Engineer: The target is a DUF2255 family protein from Actinomycetes, possibly just one domain of it. Here are the sequences.

Target: MTLAQARTQTCTVITRGRRTGAHHVTRVWFTVIDAHFYAASRRGLQGDWLQNALHSGSLEVRAMGSSWRGPASLVAVEDAPRVVEAFAEKYYKHPKVIAAWRQHAPTFVEVDLREQNAAT

Starting minibinder: QDDLFAVEGPMPAKEVRRKMKEVIKLIKSGKASQEALEFFDFLKDYIEYMGMKKVAKEVKKLL

In silico complex, binder last:
């Protein structure tokens, strides 16, 4: 993922429904740290895309016409403050959201983007 | 305009078509913000992955 792709305000995450196999296509806030992608779930564990990603163990991410897929897992609660600060750096123009997240971090998904490029 | 970029849940093809037409109008007029350009990219992915073939054909004609 290039610097320009990582600097878009949102990206698209794509999952498949656990029962139907139908695609779920969602816009999310995200940040990237050392080839690890982090997306915030507005609905947390109640969100379909997050539940689908955890069920399959992977997430497809798209930005600026490019696609990545990698292993997906929840960010542990003890690691959430580090991820909030990475979002604060990127989304510095949204101080009220960041302040709220410092008090009560949303659920984050981590995606390891390194694995999807290893087989070239 | 304020609801153009709002997506609360699954969108039927009619809603996707309407939103895409409005975003393309903004792009062609030279009035598209960065948010509109990102939403255009999102709608393209949405159309593709949701299998909206009629909408995809209409979008190609508008571009």
């Amino acid at each position: 993922m290039t610097l320009a792709q990582a600097r878009t305000q949102t990206c698209t995450v794509i999952t498949r429904g656990r029962r139907t196999g139908a695609h779920h296509v969602t816009r999310v806030w995200f940040t990237v740290i050392d080839a690890h992608f982090y997306a915030a779930s507005r609905r947390g564990l109640q969100g379909d895309w997050l539940q689908n990603a955890l069920h399959s163990g992977s997430l497809e991410v798209r930005a600026m016409g490019s696609s990545w897929r990698g292993p997906a897992s929840l960010v542990a609660v003890e690691d959430a403050p580090r991820v909030v600060e990475a979002f604060a750096e990127k989304y510095y123009k949204h101080p009220k959201v960041i302040a709220a997240w410092r008090q009560h971090a949303p659920t984050f998904v981590e995606v390891d983007l390194r694995e999807q490029n290893a087989a070239t | 305009q304020d609801d153009l970029f709002a997506v609360e849940g699954p969108m039927p093809a009619k809603e996707v078509r309407r939103k895409m037409k409005e975003v393309i109008k903004l792009i062609k007029s030279g009035k598209a913000s960065q948010e509109a350009l990102e939403f255009f990219d999102f709608l393209k992915d949405y159309i593709e992955y949701m299998g909206m073939k009629k909408v995809a054909k209409e979008v190609k004609k508008l571009l």

Where does the binder sit?

Analyst: Its second helix lies across the target's strands, against T12, I14, H23, V25, T26, R27, E60 and R62, and reaches a loop at Q9 and T10. An early binder loop also meets target R27. Every structure and binding effect described here is computed, not measured.

Engineer: What does D41L do to the binder?

Analyst: It is a predicted loss. Binder D41, on the second helix, only grazes target M64. Leucine might seem a good partner for methionine, yet the mutant has no dependable placement on the target. So faint a contact doesn't explain the result, and the starting design remains the parent, the one each edit builds on.

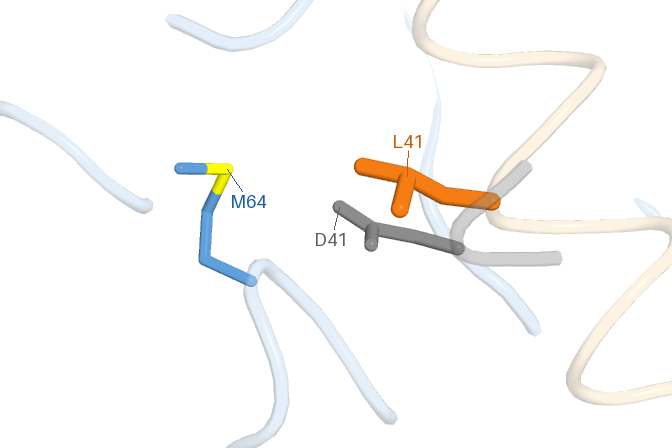
Binder edit D41L beside target M64, with the old side chain gray, the new one orange and target residues blue. Each close-up shows one of several predicted models, with close polar atoms joined by dashes; the discussion ignores those that don't recur across predictions.

Engineer: And A6D, in the binder's early loop?

Analyst: That is predicted to be harmless, with no gain either. Neither alanine nor aspartate holds a lasting contact with the target, so the added charge apparently has no partner. The edit is not kept.

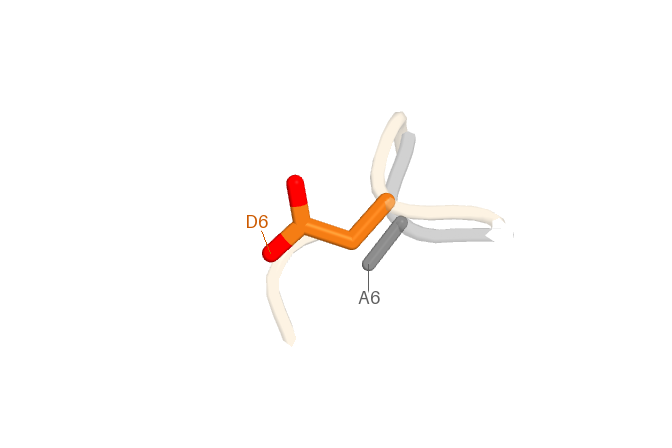
Binder edit A6D, with no target residue near enough to draw.

Engineer: How does Y49Q fare?

Analyst: Predicted affinity decreases. Binder Y49, on the second helix, rests against target I14, H23 and R62, with a backbone hydrogen bond involving H23 and another hydrogen bond to E60. With glutamine, the binding geometry becomes uncertain. Glutamine can hydrogen bond, but probably cannot replace the ring's broad packing surface.

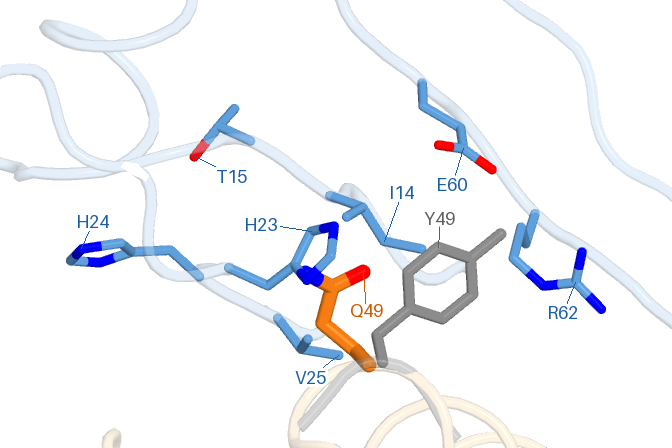
Y49Q overlaid on the parent's pose, near target I14, H23, V25, E60 and R62.

Engineer: What about F5W?

Analyst: It scores level with the parent, which stays. This binder loop residue makes a backbone hydrogen bond with target R27 both before and after. Such a bond need not depend on the side chain, which may be why a larger ring changes little.

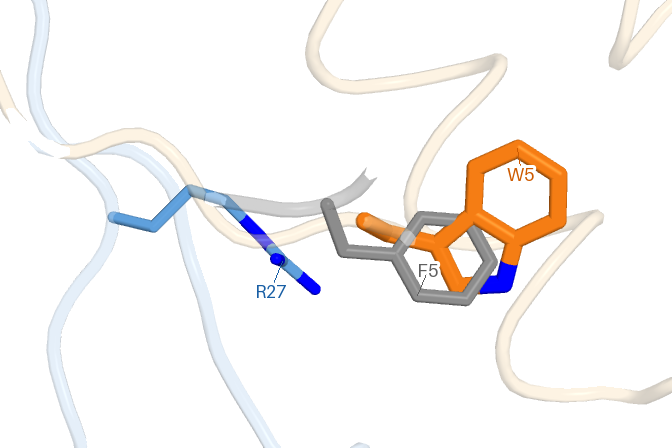
F5W beside target R27.

Engineer: Suppose P10Y, A13D and Y49F go in together.

Analyst: That mutant is less likely to bind, by the model, and its position is unresolved. Binder P10 in the loop and A13 in the first helix have no stable target contacts. Phenylalanine at 49 keeps the ring but lacks the hydroxyl, the likely partner of target E60. That could matter, although the other edits might also disturb the binder's own shape.

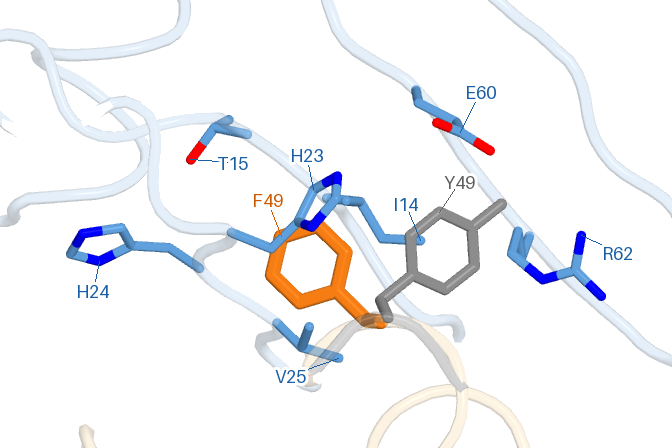
Y49F superimposed on the parent's pose, near target I14, H23, V25, E60 and R62.

Engineer: What happens with F39M, F42Q and Y49Q?

Analyst: The mutant scores below the parent. On the second helix, binder F39 leans on target R27, while F42 covers target T12, V25, T26 and R27. These edits remove the rings along that face, and no clear docking remains. Since Y49Q is a predicted loss alone, this says little about the other two.

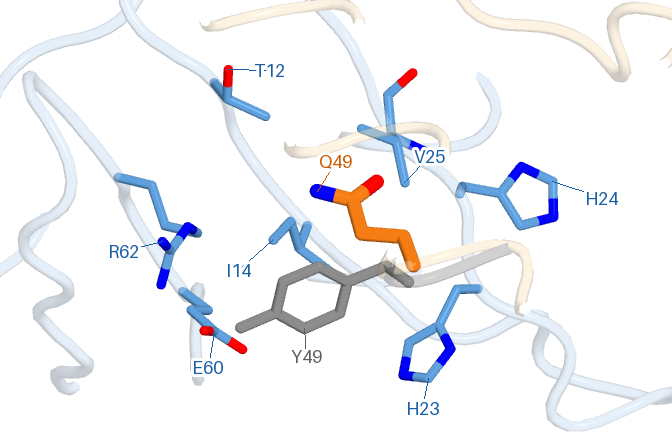
Y49Q in the triple mutant, placed on the parent's pose near target T12, I14, H23, V25, E60 and R62.

Engineer: And F42Y with Y49W and M50D?

Analyst: The set is predicted to be harmful. Binder positions 42 and 49 stay aromatic but grow, and binder M50, which lies against target H23 and V25, becomes charged. The model cannot place this mutant reliably. Crowding or an aspartate beside nonpolar valine could be responsible, but the effects can't be separated.

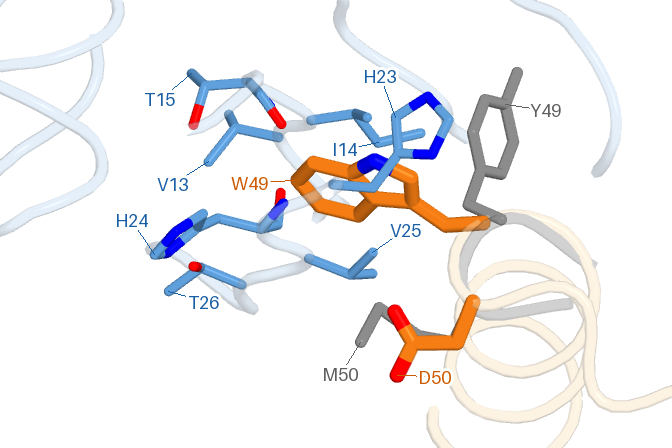
Y49W and M50D overlaid on the parent's pose, near target I14, H23, V25 and T26.

Engineer: How about E8D, E35D and F42V?

Analyst: Together they give a predicted loss. Binder E8 in the loop just brushes target R42, and binder E35 on the second helix brushes target R27. Both keep their charge but shorten. Valine at binder position 42 is much smaller than phenylalanine and less suited to a helix. Lost packing around target V25 is a plausible, unisolated cause of the uncertain pose.

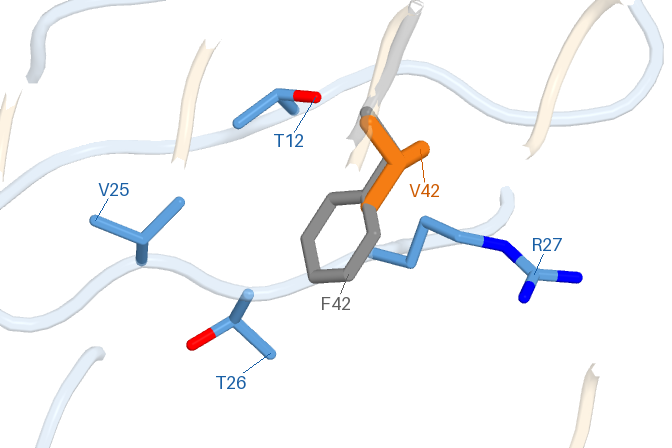
F42V set onto the parent's pose, near target T12, V25, T26 and R27.

Engineer: What does Y49S do alone?

Analyst: It lowers predicted affinity and leaves the binder without a settled position. Serine has a hydroxyl, but is presumably too short to reach target E60 or cover I14, H23 and R62 as tyrosine does. Like Y49Q, it suggests that polarity alone is not enough here.

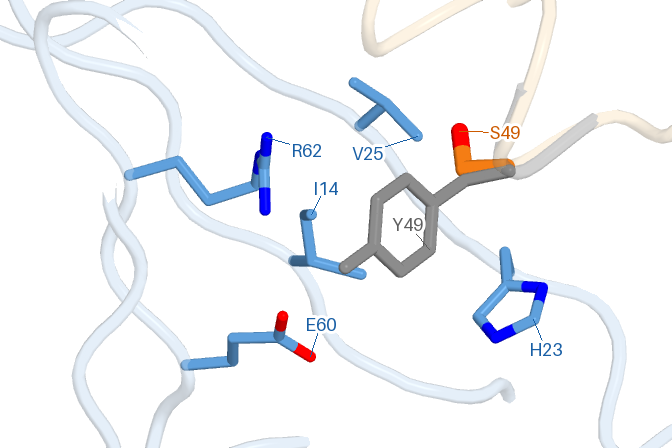
Y49S overlaid on the parent's pose, near target I14, H23, V25, E60 and R62.

Engineer: Take E8Q, F39M and F42W.

Analyst: By the model, binding becomes less likely. The binder loses a charge near target R42 and a ring against target R27, and puts a bulkier ring where F42 meets T12, V25, T26 and R27. No trustworthy pose emerges. Tryptophan may fit that surface poorly, but it shares the result with the other edits.

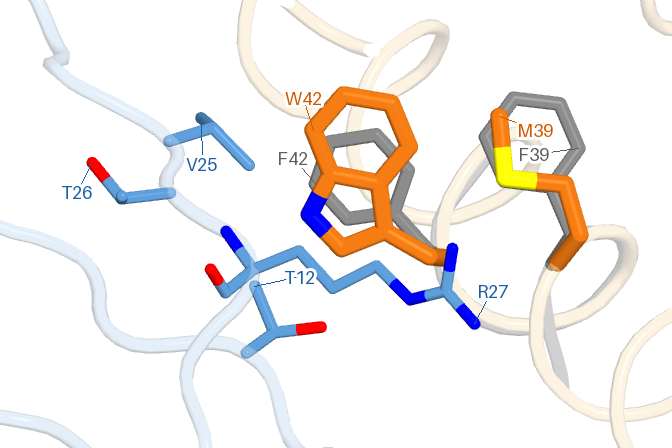
F42W and F39M beside target T12, V25, T26 and R27.

Engineer: What of E38D, Y49K and M50L?

Analyst: This combination scores below the parent. Binder E38, on the second helix, touches target T8 and Q9, and hydrogen bonds to the backbone of Q9 and T10 and to the T10 side chain. Aspartate shortens that reach, lysine brings positive charge near target R62, and leucine adds branching beside H23 and V25. Any of these might account for the poorly defined complex.

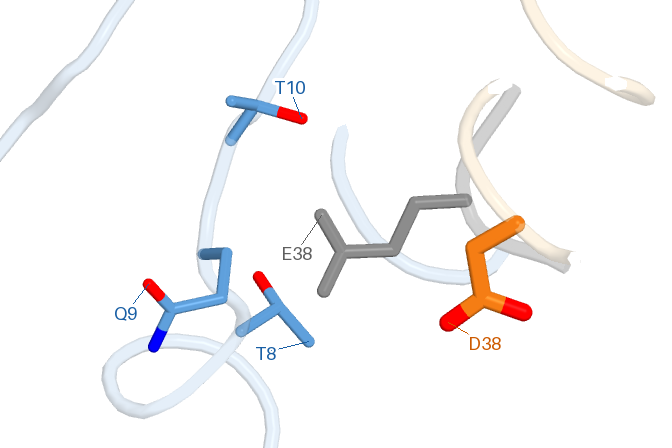
E38D beside target T8, Q9 and T10.

Engineer: And M50F by itself?

Analyst: It is predicted to be harmful. Binder M50 nestles against target H23 and V25, whereas the mutant finds no convincing placement. Both side chains are hydrophobic, so shape is the likelier issue: methionine can bend to fit where a rigid ring may not.

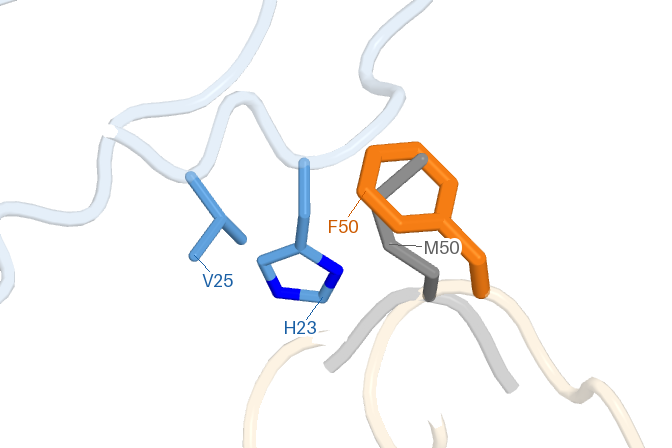
M50F beside target H23 and V25.

Engineer: How does E38Q compare?

Analyst: Predicted affinity falls. Glutamine is about the size of glutamate, but is neutral and replaces an acceptor oxygen with a donor group. That may mismatch the hydrogen bonds binder E38 makes at target Q9 and T10, though the new pose is too uncertain to show it.

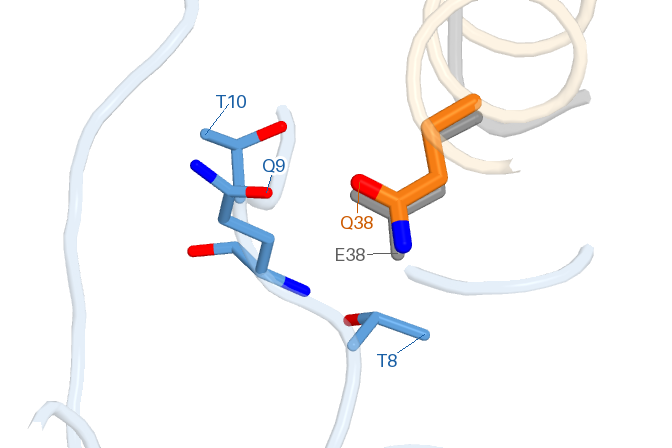
E38Q beside target T8, Q9 and T10.

Engineer: And E38S?

Analyst: That is a large predicted gain, and the mutant becomes the parent. Binder S38 hydrogen bonds to target T10 but gives up glutamate's other contacts with that loop. Elsewhere, binder E35 now rests on target Q9, and binder D45 packs against and hydrogen bonds to target T12. A small side chain may let the helix settle closer. Charge is evidently not required here, and glutamine may simply keep glutamate's bulk without its bonding pattern.

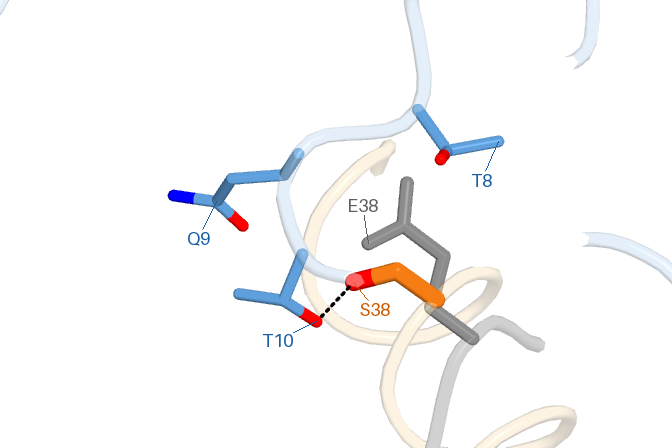
E38S beside target T8, Q9 and T10.

Engineer: What do F5Y, A6D and F39G do on that parent?

Analyst: Predicted affinity increases, and all three are carried forward. Binder position 5 trades its backbone bond with target R27 for tyrosine packing against V28, W29, A40, R42 and W101. Binder D6, where alanine had no lasting contact, pairs backbone to backbone with target R27. It also lies against target S41, R42 and W49, hydrogen bonding to the R42 backbone and to W49. Binder E8 now reaches target G47 and the D48 backbone, despite sitting near D48's like charge.

Binder G39 hardly touches target R27, so removing that ring may make room for the loop. A6D alone made no difference on the earlier parent, which suggests it depends on its context, but no single edit can take the credit.

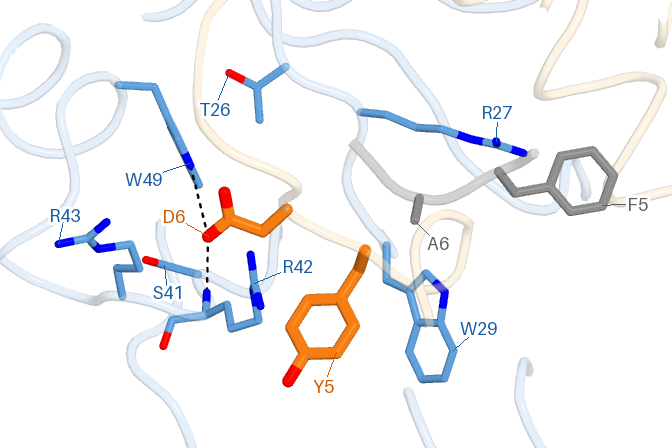
A6D and F5Y, with the old binder overlaid on the new pose, near target R27, W29, S41, R42 and W49.

Engineer: What about D3E, L4R and E8L?

Analyst: They bring a large predicted loss, and the parent stands. All are in the binder's loop. D3 has no lasting target contact, but L4 packs against target W29 and shares a backbone hydrogen bond with it. Binder E8 lies against target G47 and W49 and bonds to the D48 backbone. Arginine puts charge into a nonpolar contact, while leucine at 8 removes the like-charge pairing but offers no side-chain hydrogen bond. The mutant cannot be placed with confidence, and the cause isn't isolated.

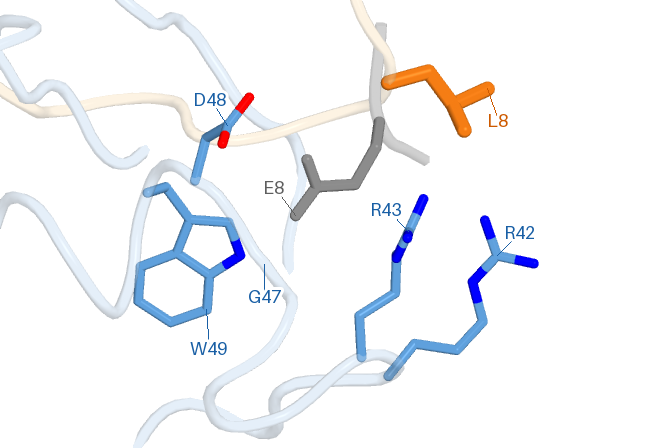
E8L superimposed on the parent's pose, near target R42, R43, G47, D48 and W49.

Engineer: Which design comes out best overall?

Analyst: The one carrying F5Y, A6D, E38S and F39G. It scores far above the start, and its predicted interface is confident.

Its sequence: QDDLYDVEGPMPAKEVRRKMKEVIKLIKSGKASQEALSGFDFLKDYIEYMGMKKVAKEVKKLL

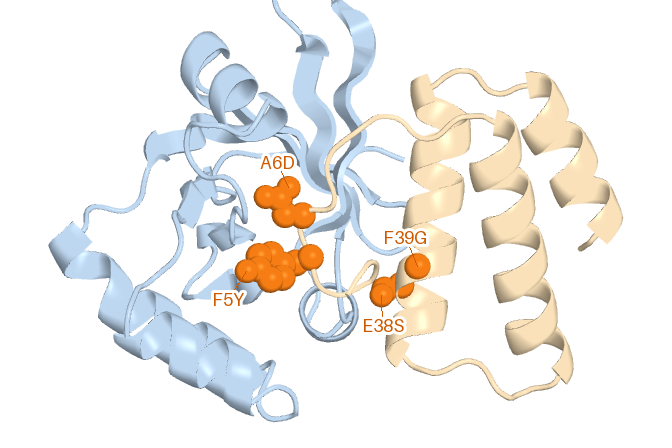
The whole final complex, with the target pale blue, the binder pale orange and side chains that differ from the start as orange spheres.

Engineer: So what does this target want from a binder?

Analyst: The predictions favor a helix with a fitted hydrophobic face: binder F42, Y46 and flexible M50 around target V25, and Y49 offering both a ring and a hydrogen bond at target I14, H23, R62 and E60. They favor a small, polar serine at binder position 38 by target T10, with binder D45 bonding to T12 and forming a salt bridge with R62, though D45 and Y46 are never varied.

They also favor an engaged binder loop, with nonpolar L4 on target W29, aromatic Y5 against W29 and W101, and acidic D6 and E8 near target W49, accompanied by glycine at binder position 39.

In the binder, they argue against glutamine or serine at 49, phenylalanine at 50, glutamine at 38 and leucine at 41. Replacing F42, L4 or E8 also looks risky, although that evidence comes only from combined edits.